The target is a DUF3224 domain-containing protein from Bacillales, and the sequence may be one domain of it.

Target sequence: MTNSMQVKANFKLTKANEVIFSEIEGGTKLTQGCFTMEYSGGLHGEGVLQELKCYLPDGSATVYGLERITGCIEGKSGSLVLVHDGRYENGELTSHRKVMNGSGTGEWTGIFGEINFESGSADQFTITFDYYIE

Our binder was a 92-residue helical minibinder.

Starting binder sequence: MLRLRLRVAREIFRRLLERAPSPRARRAIRRYEREFVRYLRRRDGNPDFDVSMFEYFLNFYFKKALPRFPDRELRRELIRYADAALRRLERQ

Here is the predicted structure of the unmutated complex.
């Protein structure tokens, strides 16, 4: 029997950079994004993200990334890695961000979880983090 | 720095408005431009808001407008135009 927990948090991008590393004329464009985030609220700490996108010629993209979060949840400290899996399509990003199995450290050892987006735009977002620790 | 960033943003959004396929699309594009201009003014004077952040968020607002253009070849043309405008900025 698993007891799921939920905390509300906000994050803002504190650094953002995206560069093309491979491009075929008339075809696809591959980029690497480097981002940092500041989390506040029920989850507070910092995130560092490396993101890969493959853009189609019409501007849509697939999005993959790894984000390490280091911080505190309700008095418990640790780190974890989120796997980002998303699509950018029709002006909107759909992103699934789940804890990579086995990535938890410190008091977060054995953590599972995922991010749910509640609201936000551009560089600031309100989220819910659903998690449990084995 | 704000003047130059606003000039480039306006150049790109002016092209989008010129090519907008309908009054509804034009209204949406103007809204995204206003949002981005407001965003830029909020960041003016912030030393952490560098050229990389500017370019990233210009592309963010540009990409919000692209779905208003259903023609894929036109979208490609507009993407090329925006890229060219950003490259000209980098040389100034």
């Amino acid at each position: 029997m698993t007891n799921s927990m939920q905390v509300k948090a906000n994050f803002k991008l504190t650094k953002a950079n995206e560069v093309i590393f491979s491009e075929i004329e008339g075809g696809t464009k591959l980029t690497q994004g480097c981002f940092t985030m500041e989390y506040s609220g029920g989850l507070h700490g910092e995130g560092v993200l490396q993101e890969l996108k493959c853009y189609l010629p019409d501007g849509s993209a697939t999005v993959y990334g790894l984000e390490r979060i280091t911080g505190c949840i309700e008095g418990k400290s640790g780190s974890l890695v989120l796997v980002h899996d998303g699509r950018y399509e029709n002006g909107e990003l759909t992103s699934h961000r789940k804890v990579m199995n086995g990535s938890g450290t410190g008091e977060w050892t054995g953590i599972f979880g995922e991010i749910n987006f509640e609201s936000g735009s551009a560089d600031q977002f309100t989220i819910t983090f659903d998690y449990y620790i084995e | 720095m704000l003047r130059l960033r606003l000039r480039v943003a306006r150049e790109i959004f002016r092209r989008l408005l010129e090519r907008a396929p309908s009054p509804r699309a034009r209204r949406a594009i103007r809204r995204y431009e206003r949002e981005f201009v407001r965003y830029l003014r909020r960041r003016d004077g912030n030393p952490d808001f560098d050229v990389s952040m500017f370019e990233y968020f210009l592309n963010f607002y540009f990409k919000k407008a692209l779905p208003r253009f259903p023609d894929r070849e036109l979208r490609r043309e507009l993407i090329r135009y925006a890229d060219a405008a950003l490259r000209r900025l980098e040389r100034q």

Every structure and every outcome here was computed, not measured at the bench, so take all of it as model prediction.

The site mixes strands and loops. On the target's strands, L13, A16, F35 and F125 offered nonpolar surface, Y55 and Y88 added aromatic rings, and K15 and K29 carried positive charge. The loops brought acidic D58 and D123, plus the stretch from G120 to A122.

Binder helix 3 lay across the middle: M53, Y56, F57 and F60 covered mostly nonpolar ground, and S52 hydrogen-bonded to target N17. From helix 2, Y39 and R43 reached target D123. From helix 4, R72 paired with target D58. We changed a few residues at a time and compared each design with the best so far, the reference.

## K63→L + R76→A

The first design, K63→L + R76→A, was predicted to stabilize the complex, and it became the new reference. On helix 3, K63 had hydrogen-bonded to target Y55 but sat close to target K53, also positive. L63 rested on Y55 and G59 instead. On helix 4, A76 lost R76's contact with target P57, while neighboring R75 settled against target D58. Removing the like charge near K53 may have helped, though the two mutations were not separated.

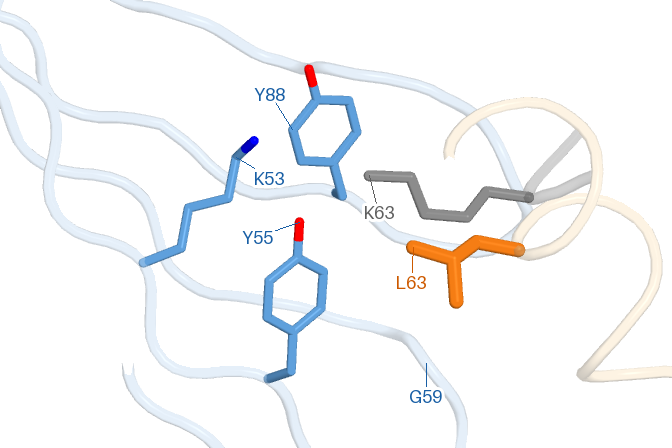
Close-up of K63→L, with the old side chain in gray, the new one in orange, and target residues K53, Y55, G59 and Y88 in blue. Here and below, any dashes link polar atoms that lie close in one sampled model; only those that persist from model to model count as bonds in the text.

## M53→V + N59→M + R75→Y

M53→V + N59→M + R75→Y scored far below the reference, which stayed in place. M53 had covered target K15 and A16 from helix 3, N59 had only grazed E18 and Y55, and R75 had lain against D58 from helix 4. The model could not place the new design reliably, so we have no new contacts to read. One plausible factor is that tyrosine lacks the positive charge that suited D58.

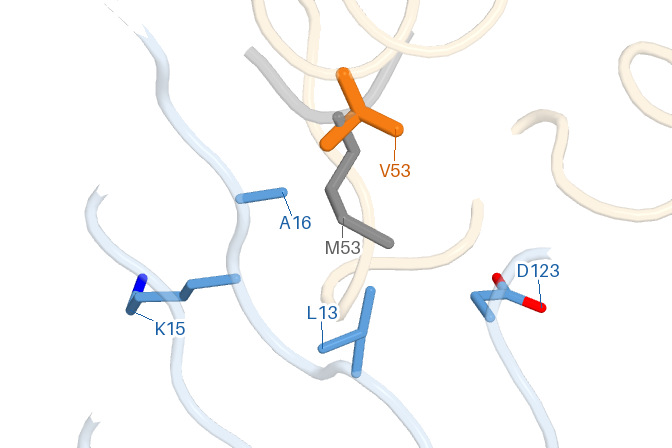
Close-up of M53→V laid onto the earlier design's pose, with target residues L13, K15, A16 and D123.

## M53→Q + Y56→T + N59→Y

With M53→Q + Y56→T + N59→Y, all on helix 3, we expected a much weaker binder and kept the reference. Y56 had covered target A16, E18 and F35 and hydrogen-bonded to K53 and Y88. M53 had sat on K15 and A16. Again no trustworthy placement emerged. Threonine is much smaller than tyrosine, so lost coverage probably contributed, but three mutations moved together.

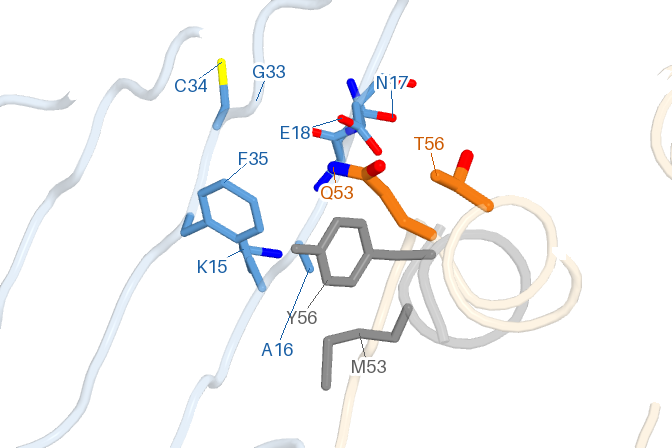
Close-up of M53→Q and Y56→T laid onto the earlier design's pose, with target residues K15, A16, N17, E18, G33, C34 and F35.

## F57→A + F60→P + R72→E

F57→A + F60→P + R72→E was predicted to destabilize the complex severely, and we dropped it. F57, on helix 3, had filled the space against target L13, A122 and D123. F60 had just brushed Y88, and R72 on helix 4 had no lasting contact in this reference. The new binding mode was unresolved. Alanine gives up most of phenylalanine's nonpolar surface, and proline tends to disrupt helices; either could have hurt.

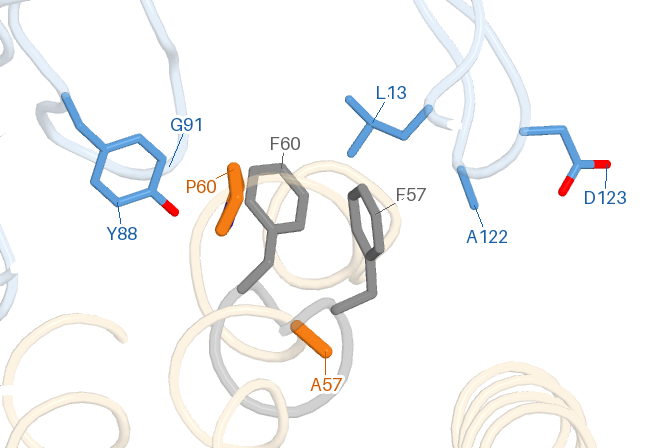
Close-up of F57→A and F60→P, with target residues L13, Y88, G91, A122 and D123.

## Y56→V + I79→V

Y56→V + I79→V was expected to hurt binding badly, so the reference held. V56 kept only target E18, losing A16, F35 and the hydrogen bonds to K53 and Y88. On helix 4, residue 79 went from grazing K29 to grazing P57 and D58. The whole binder shifted on the target. Valine cannot make the tyrosine's side-chain hydrogen bonds, which may be part of the story.

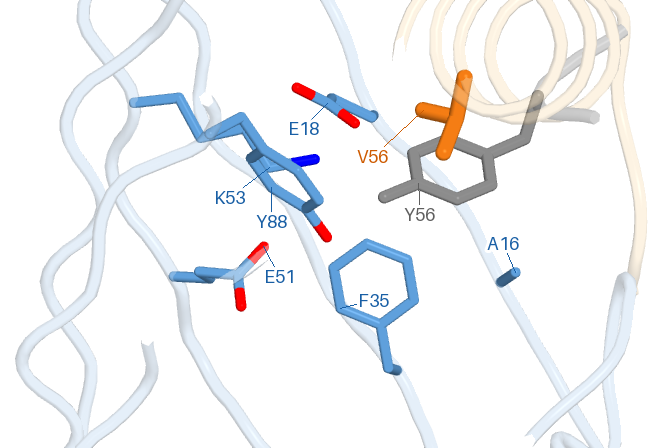
Close-up of Y56→V, with target residues A16, E18, F35, E51, K53 and Y88.

## F57→N + L63→V + P67→A

Here the mutations were F57→N + L63→V + P67→A, and the design scored far below the reference, which we kept. N57 held on to target D123 but lost L13 and A122. V63 slipped from Y55 and G59 to a light touch on G91, while A67 gained a firmer contact with N90. Polar asparagine is a poor match for nonpolar L13, a likely but unisolated cause.

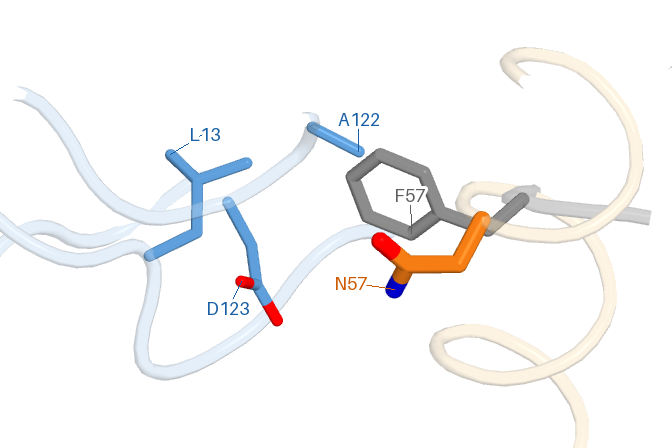
Close-up of F57→N, with target residues L13, A122 and D123.

## Y56→K + F57→K

Y56→K + F57→K was predicted to be a far weaker binder, and nothing carried forward. These neighbors on helix 3 had supplied aromatic contacts: Y56 over target A16, E18 and F35, F57 over L13, A122 and D123. With two lysines, the model found no dependable pose. Charged side chains are a poor fit for the nonpolar parts of that surface, which probably explains some of the loss.

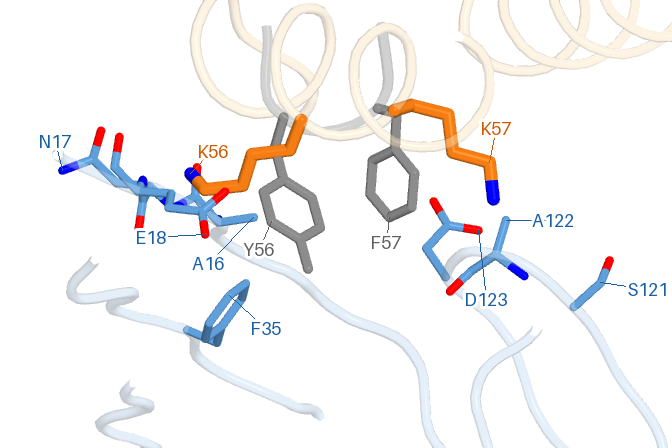
Close-up of Y56→K and F57→K laid onto the earlier design's pose, with target residues A16, N17, E18, F35, S121, A122 and D123.

## F57→Y + L63→F

F57→Y + L63→F was also expected to hurt a great deal, leaving the reference unchanged. Y57's side chain hydrogen-bonded to the backbone of target A122, and the residue still lay against A122 and D123, but L13 was lost. F63 covered G59 and Y88, and its backbone bonded to that of G91. The contacts do not explain so large a drop.

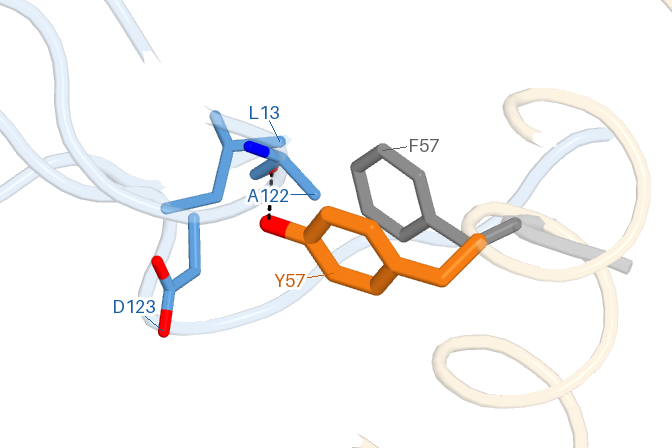
Close-up of F57→Y, with target residues L13, A122 and D123.

## L74→D + I79→V

L74→D + I79→V, both on helix 4, scored above the reference and replaced it. Residue 74 had no steady target contact before or after. V79 lightly touched target P57, D58 and G59, where I79 had grazed K29. Elsewhere, binder R42 formed a salt bridge with target D123, and F57 reached F125. Those changes accompanied the gain, but the contacts do not show which mutation produced it.

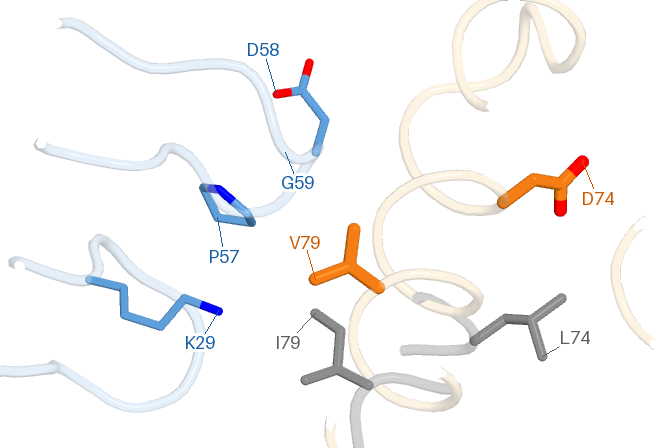
Close-up of L74→D and I79→V, with target residues K29, P57, D58 and G59.

## L63→I + K64→L + L66→I

L63→I + K64→L + L66→I was predicted to destabilize the complex strongly, so we did not adopt it. I63 kept target Y88, with a hydrogen bond from its own backbone, but lost G59. L64 and I66 made only glancing contacts. Farther along helix 3, F57 lost F125 and F60 lost S119. The reduced nonpolar contact may have mattered, though no single mutation can be blamed.

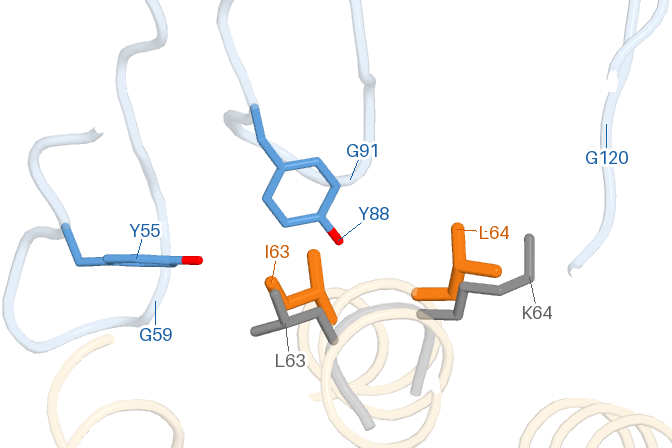
Close-up of L63→I and K64→L, with target residues Y55, G59, Y88, G91 and G120.

## Y61→W + K64→H

For Y61→W + K64→H we expected much weaker binding, and the reference stood. Y61's side chain had hydrogen-bonded to the backbone of target A122; W61 still covered A122 without that bond. H64 merely skimmed Y88 and G91. Around D123, R42's salt bridge gave way to contacts from Y39 and R43, while Y56 lost L13 and F57 lost F125. Losing tyrosine's hydroxyl is one plausible cost.

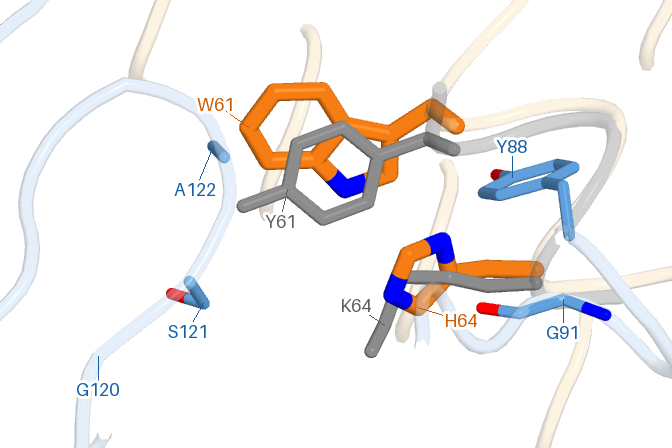
Close-up of Y61→W and K64→H, with target residues Y88, G91, G120, S121 and A122.

## S52→N + Y56→V + P67→G

S52→N + Y56→V + P67→G was predicted to stabilize the complex and became the reference. N52 still lay against target N17, without S52's hydrogen bond. V56 kept A16 and F35 but gave up L13, G67 only skimmed N90 and G91, and N59 gained a hydrogen bond to Y55. Nonpolar valine does suit A16 and F35, but Y56→V had also appeared in a losing design, so its effect seems to depend on context.

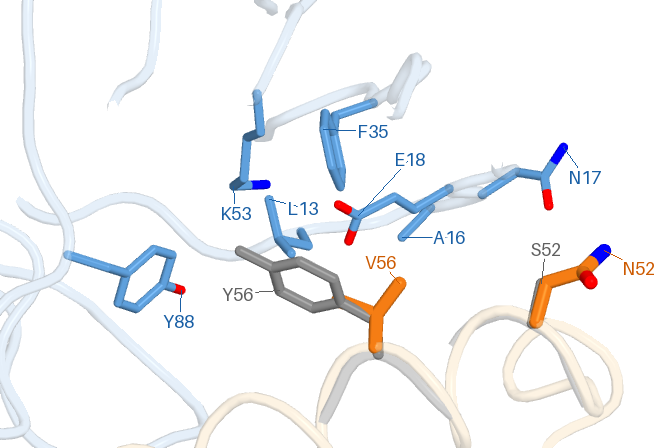
Close-up of S52→N and Y56→V, with target residues L13, A16, N17, E18, F35, K53 and Y88.

## R42→E + R91→A

R42→E + R91→A was expected to neither help nor hurt noticeably, so we kept the reference. On helix 2, R42's salt bridge with target D123 was replaced by a glutamate of like charge nearby. Residue 91 had no steady contact either way. Charge alone would have suggested a loss, so the contacts leave this result unexplained.

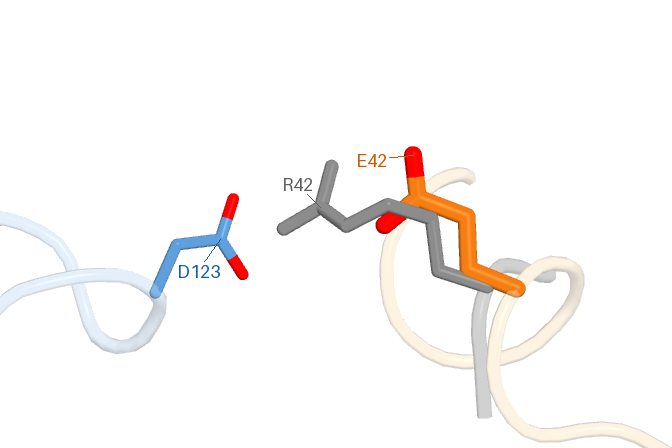
Close-up of R42→E, with target residue D123.

## D48→N + F57→M

D48→N + F57→M scored level with the reference, and we did not carry it forward. Residue 48, in a binder loop, grazed target T14 in both versions. M57 lost A122 and only touched L13 lightly. Methionine is still sizable and nonpolar, which may be why the change was tolerated.

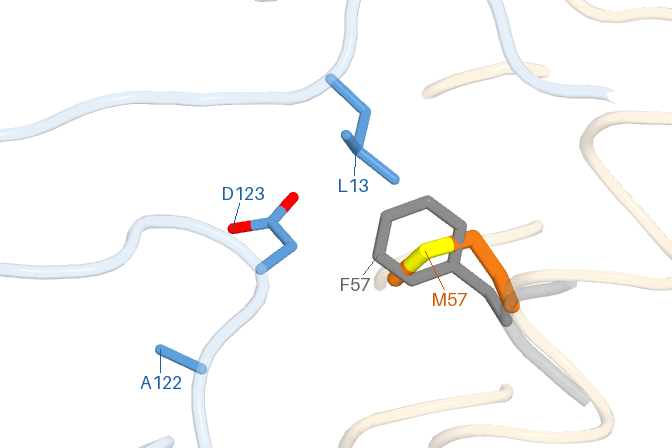
Close-up of F57→M, with target residues L13, A122 and D123.

## R42→H + F60→S + L63→T

R42→H + F60→S + L63→T was predicted to be a drastically weaker binder, and the reference survived. F60 had covered target S119, A122 and F125, L63 had covered G59 and Y88, and R42 had paired with D123. No reliable pose came back. Swapping two large nonpolar side chains for small polar ones is the likeliest problem, though the trio was never split.

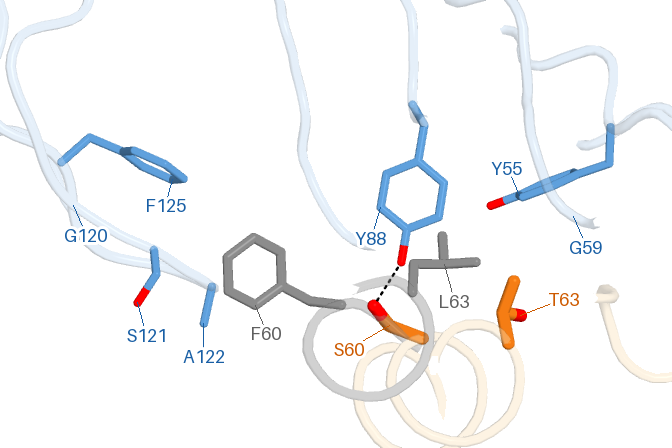
Close-up of F60→S and L63→T, with target residues Y55, G59, Y88, G120, S121, A122 and F125.

## V56→I + N59→W + L63→F

V56→I + N59→W + L63→F scored far below the reference, so none of it was kept. V56 had fitted against target A16 and F35, N59 had hydrogen-bonded to Y55, and L63 had lain on G59 and Y88. The model gave no settled arrangement for the replacements. All three are bulkier, so crowding is a reasonable guess.

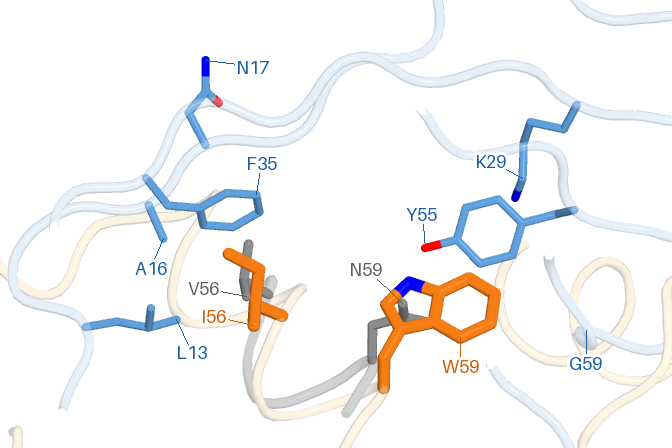
Close-up of V56→I and N59→W laid onto the earlier design's pose, with target residues L13, A16, N17, K29, F35, Y55 and G59.

## N52→D + K64→Y

N52→D + K64→Y was expected to hurt binding severely, and we returned to the reference. There, K64 formed a salt bridge with target E92, and N52 lay against N17. The new design had no pose we could trust. Tyrosine cannot replace lysine's positive charge opposite E92, a probable contributor, with the share due to N52→D unknown.

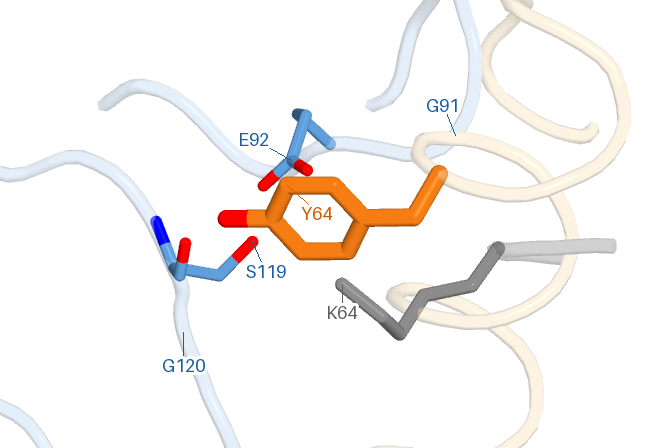
Close-up of K64→Y laid onto the earlier design's pose, with target residues G91, E92, S119 and G120.

## R68→Q + E90→R

R68→Q + E90→R was predicted to leave binding about where it was, and the reference remained. Neither position had a steady target contact before or after. M53 lost its contact with target T14, with no visible effect on the outcome. Distance from the target probably explains the indifference.

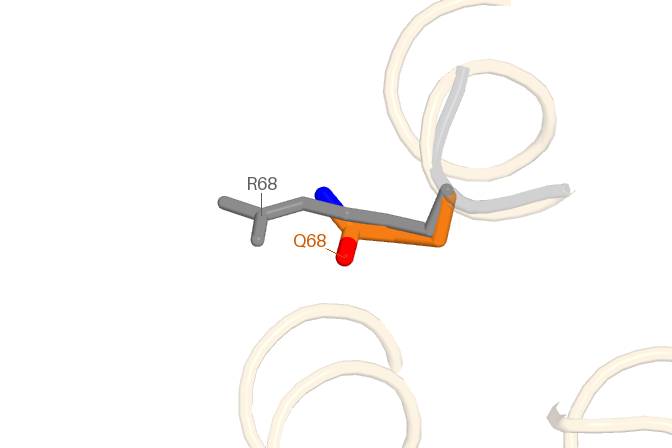
Close-up of R68→Q, with no target residue close enough to be drawn.

## Where we ended

That was the last design. The overall best was the reference set by S52→N + Y56→V + P67→G, which also carried K63→L, R76→A, L74→D and I79→V. It was predicted to be a far stronger binder than the start, with a confident interface.

Final binder sequence: MLRLRLRVAREIFRRLLERAPSPRARRAIRRYEREFVRYLRRRDGNPDFDVNMFEVFLNFYFLKALGRFPDREDRAELVRYADAALRRLERQ

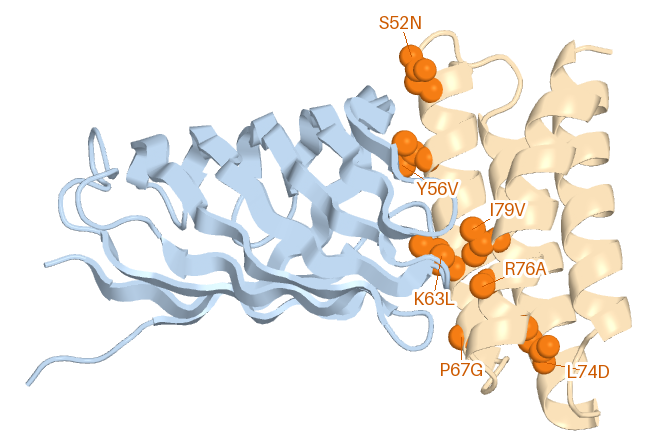
The whole final complex, with the target in pale blue, the binder in pale orange, and side chains that differ from the start as orange spheres.

## What this target wants from a binder

The predictions favor a helix 3 with a nonpolar center. At 57, keep a large nonpolar side chain: phenylalanine served throughout and methionine held level, while alanine, asparagine, lysine and tyrosine all appeared in losing designs. F60 belongs with it, over target A122 and F125. M53 covers L13 to A16, and neither valine nor glutamine appeared in a successful replacement.

At 63, leucine is the safest choice against G59 and Y88. Valine, isoleucine, phenylalanine and threonine all lost, though always alongside other mutations. At 56, valine worked in the final setting but not in an earlier one, so judge it in context.

Polar positions matter too. Keep N59 near target Y55, Y61 for the backbone of A122, and K64 opposite E92. Asparagine at 52 is favored beside N17. On helix 4, R72 and R75 suit acidic D58, and D83 pairs with K29. R42's pairing with D123 looks optional, since glutamate there cost nothing noticeable.

What to avoid, then, is charge or small polar groups in the nonpolar center, and probably added bulk at 56, 59 and 63. Most of these mutations were tested in groups, so the next useful step is to try them singly.